The target is a DUF5659 domain-containing protein from Bacillota.

Target sequence: MTKEEALKIIKTENLQNYNWFSQRNTSHDEVGIIMKDNIWIVYSADERAYIRNQVKFQSESDALTEFIERLRADKILKSL

Starting minibinder sequence: QNFFNFPMSVPAIGYFLVRLARALGREPSLEEKYRPVLKELRERFGEEFERAVASLAEDERREVEAAEARLDELERRQ

Folding the sequences together gives this model.
Amino acid sequence: MTKEEALKIIKTENLQNYNWFSQRNTSHDEVGIIMKDNIWIVYSADERAYIRNQVKFQSESDALTEFIERLRADKILKSL
Amino acid sequence: QNFFNFPMSVPAIGYFLVRLARALGREPSLEEKYRPVLKELRERFGEEFERAVASLAEDERREVEAAEARLDELERRQ
Repeated sequence: MTKEEALKIIKTENLQNYNWFSQRNTSHDEVGIIMKDNIWIVYSADERAYIRNQVKFQSESDALTEFIERLRADKILKSL
Repeated sequence: QNFFNFPMSVPAIGYFLVRLARALGREPSLEEKYRPVLKELRERFGEEFERAVASLAEDERREVEAAEARLDELERRQ
């Protein structure tokens, strides 16, 4: 998966509440993807904005796949 | 029902389970909506589901297992 493909999925599927490669303070209940020291990190922040379920990747494609999966899963819960 | 028409990694399943368990704790009336979602997740992902639960932090795993027990008990009463 490329960044272009991921951004198209996000737009097309109306995926929300994420951090896209921004080096900023975490927000509550968000899913984020960042790159630090040549490692991709996908994380989730809890309701108090503490980092939970962090996974590191050496592949941008694998990181983007994980990021999209988490955003899709969030959408299921919101739609119920 | 067809909630999960996309693949999920072990970490993504774990993330989802924690979110579901905490939402259920805040609003118990969601039990009826969440029961079929949990059932489908287990059936679709099998051992990956079990590995996701086992990989959670202890506090998160306890919350998820409690939510599972509640939803499973309701199904048994049907």

Every structure described here, like every gain, loss or tie in binding, is a computational estimate rather than a measurement.

## Mutant 1

Q: Phe6, in a binder loop, rests against the target's Arg72 and Ile76. If the starting design acquires phenylalanine 6 to tyrosine, which way does binding move?

A: Upward, by prediction, making this the running best. Tyr6 keeps the Arg72 contact, but both it and binder Phe3 lose touch with Ile76. The contacts do not explain the gain.

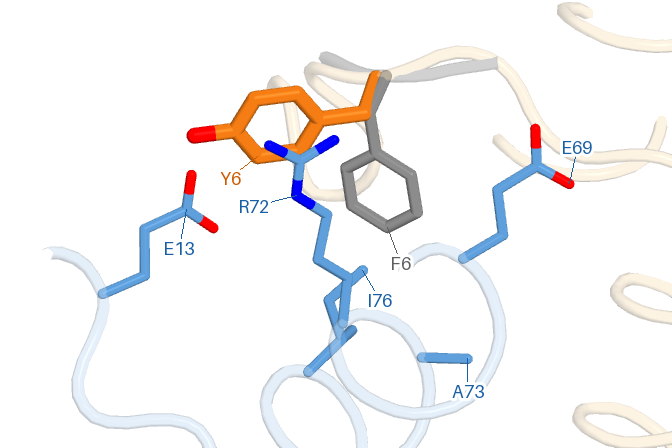
Phenylalanine 6 (gray) to tyrosine (orange), with target residues including Arg72 and Ile76 in blue. The close-ups each come from a single predicted structure, whose polar contacts are dashed; the text follows the consensus of the predictions, so the two can differ.

## Mutant 2

Q: Tyr15, in binder helix 1, lies against target Val31, Ser44, Arg70 and Asp74, and hydrogen-bonds to Asp74. Is tyrosine 15 to phenylalanine likely to hurt the interaction?

A: No, it is predicted to help, and the swap is kept. Phe15 gives up the hydrogen bond but touches the same residues. The ring seems to be what matters, and burying the hydroxyl may cost more than its bond repays.

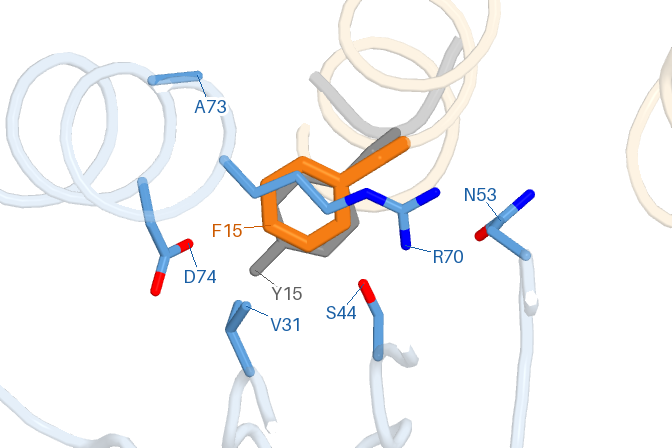
Tyrosine 15 to phenylalanine, among target Val31, Ser44, Arg70 and Asp74.

## Mutant 3

Q: Glu63, in binder helix 4, makes no lasting contact with the target. Does glutamate 63 to arginine weaken or strengthen the association?

A: Neither is predicted, so the running best stands. Arg63 forms a salt bridge with target Glu47. Binder Arg22 also meets Glu47, pairs with target Asp29 and escapes the like charge of target Arg52. Such pairings may add little when water competes for the charges.

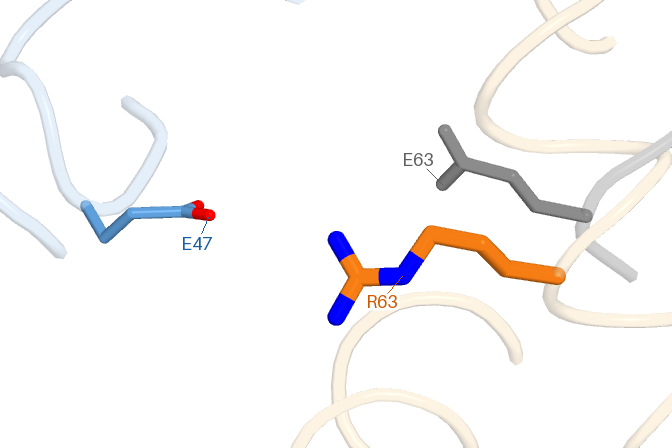
Glutamate 63 to arginine, near target Glu47.

## Mutant 4

Q: Glu68, also in binder helix 4, has no consistent target partner. Does the glutamate 68 to leucine mutant lose affinity?

A: No, predicted affinity is preserved, and the running best is unchanged. Leu68 is likewise away from the target, which probably explains the tie.

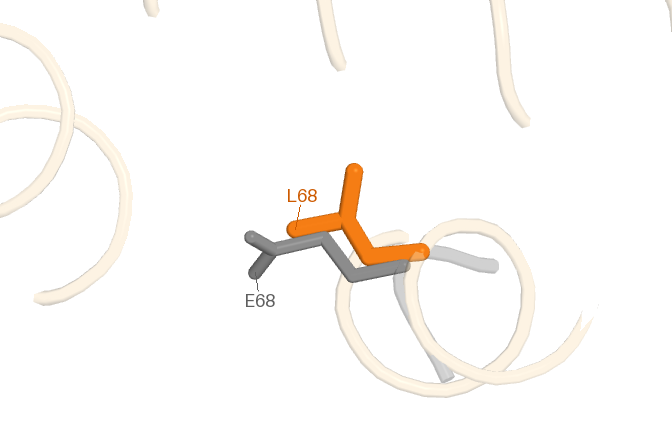
Glutamate 68 to leucine, with no target residue close enough to draw.

## Mutant 5

Q: Glu31, in binder helix 2, sits outside the interface. What impact does glutamate 31 to alanine have on binding strength?

A: Computed strength is essentially unaffected, and the swap is set aside. Ala31 does not engage the target either, so the charge here appears dispensable.

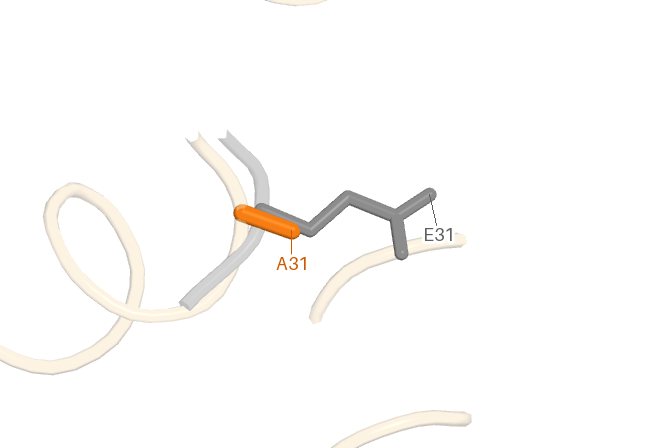
Glutamate 31 to alanine, with no target residue within drawing range.

## Mutant 6

Q: In binder helix 1, Arg26 forms a salt bridge with target Glu47. In helix 2, Lys33, Tyr34 and Val37 gather around target Leu80, with Tyr34 also reaching target Leu77. What is expected from combining arginine 26 to asparagine, lysine 33 to tyrosine, tyrosine 34 to valine and valine 37 to phenylalanine?

A: Predicted binding is greatly impaired relative to the running best, and the set is dropped. Asn26 and Tyr33 have no stable partners, Val34 only grazes Leu80, and Phe37 just brushes target Ile76. Binder Phe3 also loses Leu80. A looser hydrophobic cluster is a plausible cause, though no single swap can be blamed.

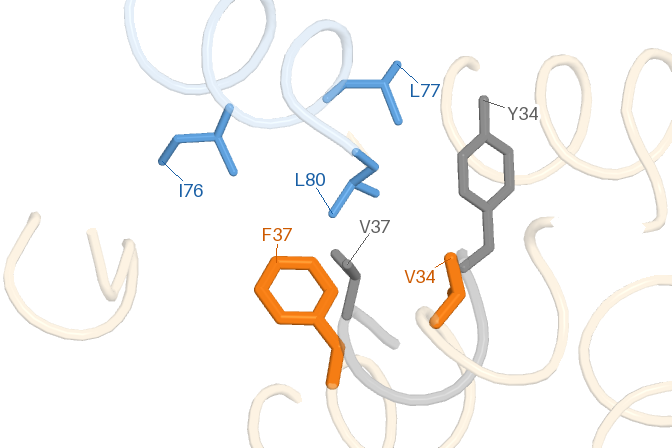
Tyrosine 34 to valine and valine 37 to phenylalanine, beside target Ile76, Leu77 and Leu80.

## Mutant 7

Q: The binder's loop residue Tyr6 leans on target Arg72. If the running best acquires tyrosine 6 to histidine, where does binding move?

A: Probably nowhere; the prediction stays flat and tyrosine remains. His6 still lies against Arg72 and adds a hydrogen bond to it, suggesting that either ring can serve here.

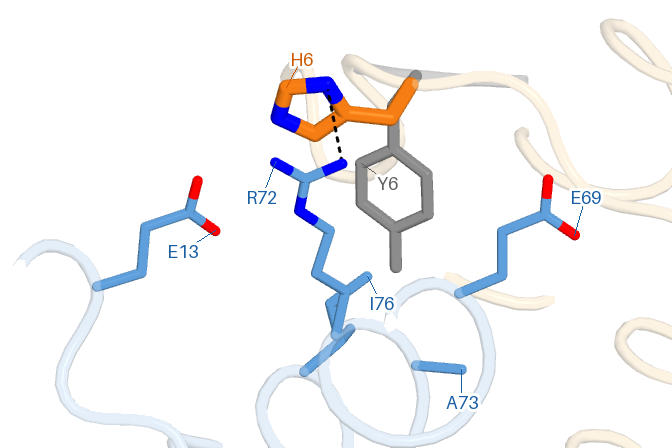
Tyrosine 6 to histidine, near target Glu69, Arg72 and Ile76.

## Mutant 8

Q: Arg19, in binder helix 1, hydrogen-bonds to the target backbone at Asp29 and Ala45. It also rests against target Asp29 and Asp74, forming a salt bridge with the latter, and sits near the like charge of target Lys78. Is arginine 19 to glutamine likely to hurt?

A: Yes, modelled binding weakens, so arginine stays. Gln19 only skims target Asp74 and Leu77, although binder Arg22 no longer sits near target Arg52. Glutamine presumably lacks the reach and charge to hold this acidic site.

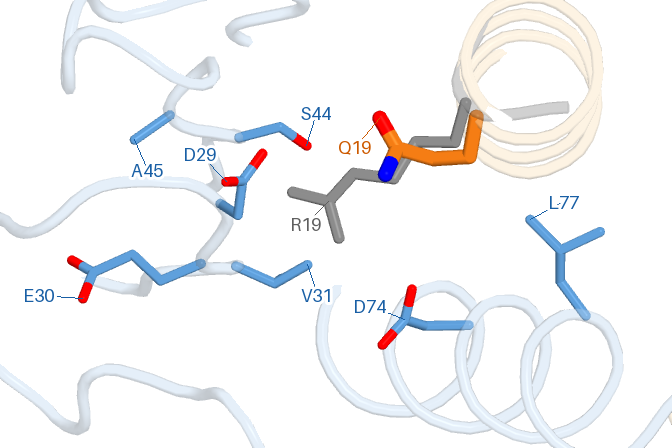
Arginine 19 to glutamine, among target Asp29, Ala45, Asp74 and Leu77.

## Mutant 9

Q: Glu60, in binder helix 4, lies along target Arg52 and forms a salt bridge with it. Does glutamate 60 to tryptophan weaken or strengthen the association?

A: It is predicted to weaken it sharply and is not kept. Trp60 still touches Arg52, without the salt bridge. Lost charge need not be the cause, since the bulky ring may simply fit this polar spot poorly.

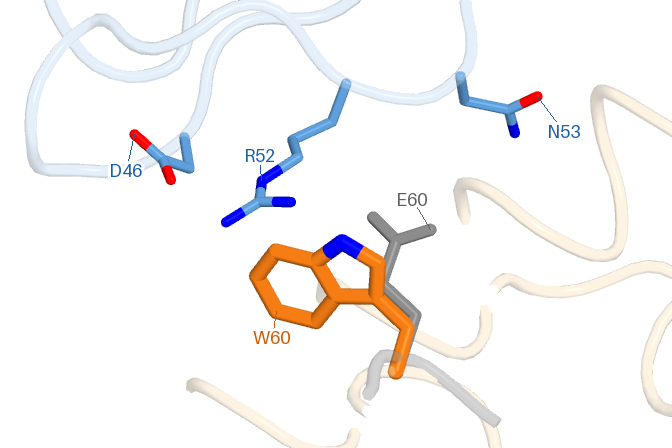
Glutamate 60 to tryptophan, beside target Asp46, Arg52 and Asn53.

## Mutant 10

Q: Phe16, in binder helix 1, nestles against target Ala73, Ile76 and Leu77. Does the phenylalanine 16 to arginine mutant lose affinity?

A: Yes, predicted affinity falls steeply, and phenylalanine stays. The mutant cannot be placed reliably on the target, so its contacts are unknown. Pressing a charge onto this nonpolar patch is probably costly.

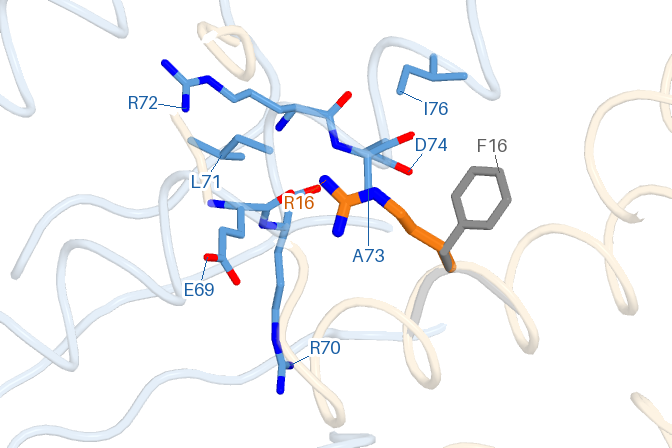
Phenylalanine 16 to arginine, overlaid on the earlier design's pose near target Ala73 and Ile76.

## Mutant 11

Q: Arg26, in binder helix 1, pairs with target Glu47. How does arginine 26 to serine affect binding strength?

A: Modelled strength is about the same, and the running best holds. Ser26 makes no regular target contact, so the salt bridge appears to contribute little.

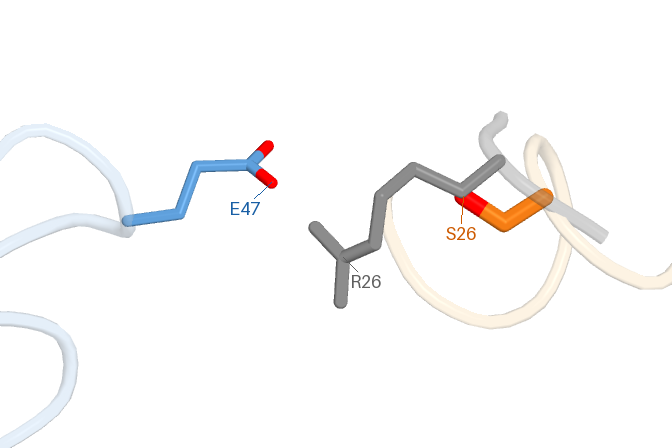
Arginine 26 to serine, near target Glu47.

## Mutant 12

Q: Lys33, in binder helix 2, touches target Leu80. What is the expected outcome of lysine 33 to arginine?

A: Binding is expected to be comparable to that of the running best, which keeps lysine. Arg33 retains the contact and hydrogen-bonds to the Leu80 backbone. A bond at the target's chain end may be too exposed to matter.

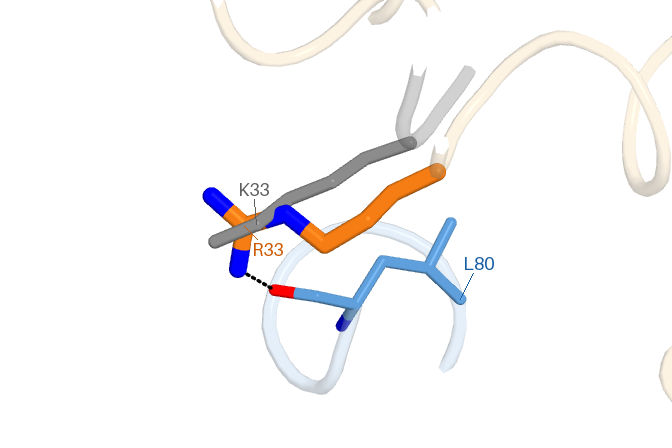
Lysine 33 to arginine, beside target Leu80.

## Mutant 13

Q: Tyr34, in binder helix 2, covers target Leu77 and Leu80. If the running best acquires tyrosine 34 to asparagine, which way does binding move?

A: Far downward, by prediction, so the swap is discarded. Asn34 reaches only Leu80, which binder Lys33 now loses, while binder Arg19 picks up Leu77. A small polar side chain is probably a poor partner for these leucines.

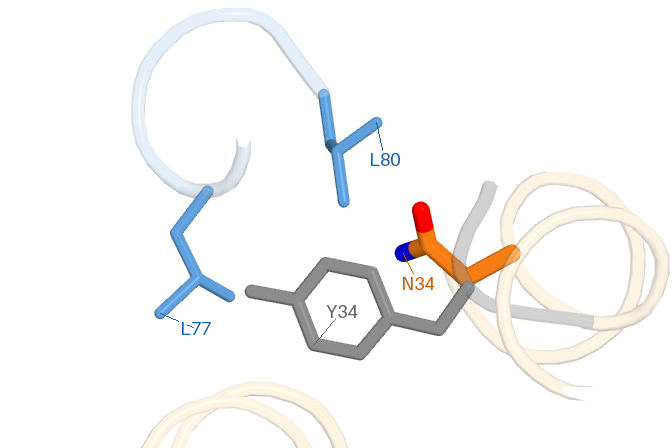
Tyrosine 34 to asparagine, beside target Leu77 and Leu80.

## Mutant 14

Q: Ala12, in binder helix 1, lightly brushes target Glu66, Glu69 and Arg70. Is alanine 12 to histidine likely to hurt the interaction?

A: Yes, the predicted harm is large, and alanine stays. His12 presses against Glu69 and Arg70, and binder Phe15, Arg19 and Tyr34 gain interactions with target Asn53, Asp29 and Leu77, respectively. However, binder Ser9 loses its backbone hydrogen bond to Glu69, and binder Phe3 leaves target Leu80. The larger side chain may shift the binder into a poorer fit.

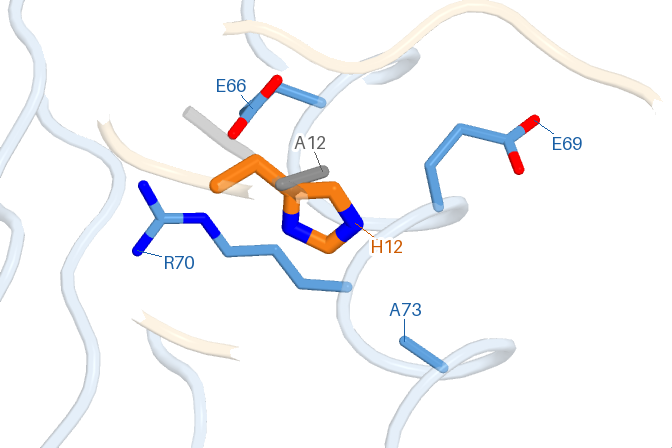
Alanine 12 to histidine, among target Glu66, Glu69, Arg70 and Ala73.

## Mutant 15

Q: The binder's loop residue Tyr6 touches target Arg72, and its helix 2 residue Tyr34 meets target Leu77 and Leu80. Binder Glu31 and Glu68 lie outside the interface. Does combining tyrosine 6 to phenylalanine, glutamate 31 to alanine, tyrosine 34 to leucine and glutamate 68 to leucine weaken or strengthen the association?

A: It is predicted to strengthen it, and all four swaps enter the running best. Phe6 touches target Arg72 and Ile76, Leu34 keeps only Leu80, and Ala31 and Leu68 remain unengaged. Binder Phe3 trades Leu80 for Ile76, binder Val37 also gains Ile76, and binder Met8 meets target Ala73. Better coverage of this nonpolar face may explain the gain, but no individual swap can take the credit.

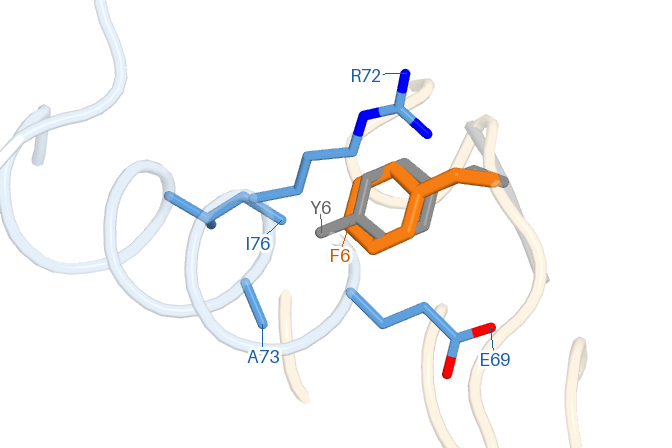
Tyrosine 6 to phenylalanine, near target Arg72, Ala73 and Ile76.

## Mutant 16

Q: Glu60, in binder helix 4, now hydrogen-bonds to target Asn53 besides its contact and salt bridge with target Arg52. Does the glutamate 60 to glutamine mutant lose affinity?

A: No, computed affinity is preserved, and glutamate stays. Gln60 loses the salt bridge but keeps the Arg52 contact and the bond to Asn53. Given the tryptophan result, size and polarity seem to matter more than charge.

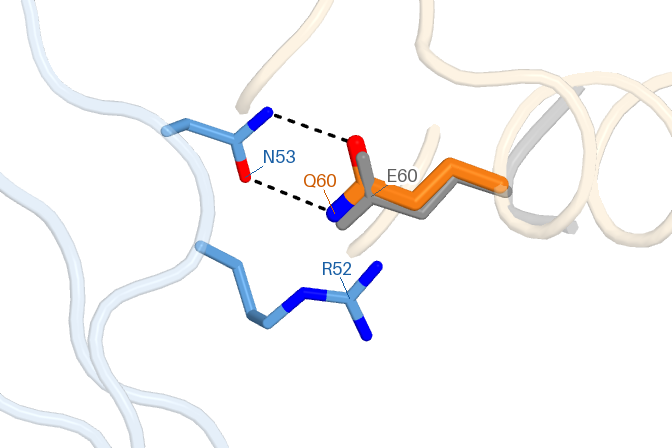
Glutamate 60 to glutamine, beside target Arg52 and Asn53.

## Mutant 17

Q: Lys33, in binder helix 2, still rests on target Leu80. What impact does lysine 33 to valine have on binding strength?

A: Predicted strength is essentially unaffected, so the running best stands. Val33 keeps the Leu80 contact, though binder Val37 loses target Ile76. Lysine, arginine and valine apparently all offer enough nonpolar surface here.

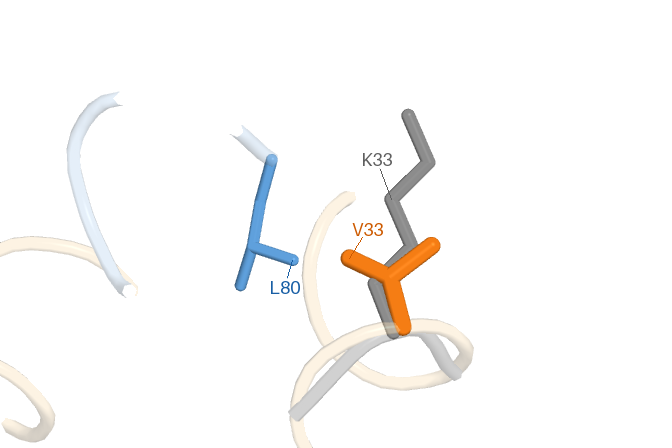
Lysine 33 to valine, beside target Leu80.

## The overall best

Mutant 15 is the overall best, with a confidently modelled interface and far better predicted binding than the start. It carries tyrosine 15 to phenylalanine, glutamate 31 to alanine, tyrosine 34 to leucine and glutamate 68 to leucine, with position 6 back at phenylalanine.

Final sequence: QNFFNFPMSVPAIGFFLVRLARALGREPSLAEKLRPVLKELRERFGEEFERAVASLAEDERREVEAALARLDELERRQ

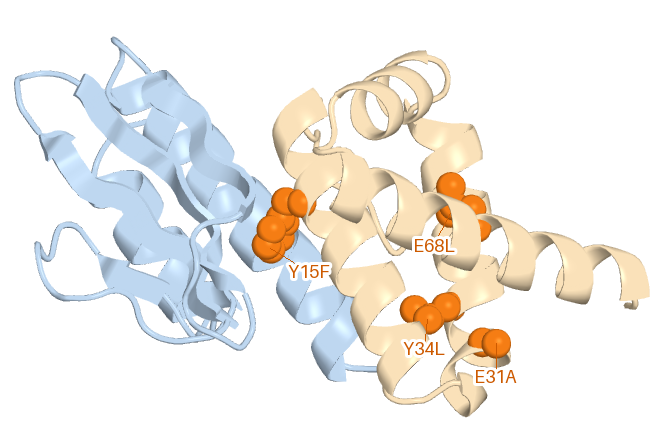
The final complex, with the target pale blue, the binder pale orange and side chains that differ from the start as orange spheres.

## What this target wants

The predictions favor hydrophobic cover for the target's Ala73, Ile76, Leu77 and Leu80. On the binder, that means Phe16, a ring at position 6, and a sizeable, largely nonpolar residue at 34, such as tyrosine or, alongside other swaps, leucine. They also favor phenylalanine over tyrosine at binder position 15, a small residue at 12, arginine at 19 facing target Asp29 and Asp74, and glutamate or glutamine at 60 facing target Arg52 and Asn53.

Binder positions 26, 31, 33, 63 and 68 tolerate the single swaps tried, and an extra salt bridge or hydrogen bond at the edge brings no clear predicted gain. The predictions argue against bulk at binder positions 12 and 60, a positive charge at 16, a shorter neutral side chain at 19 and a small polar one at 34.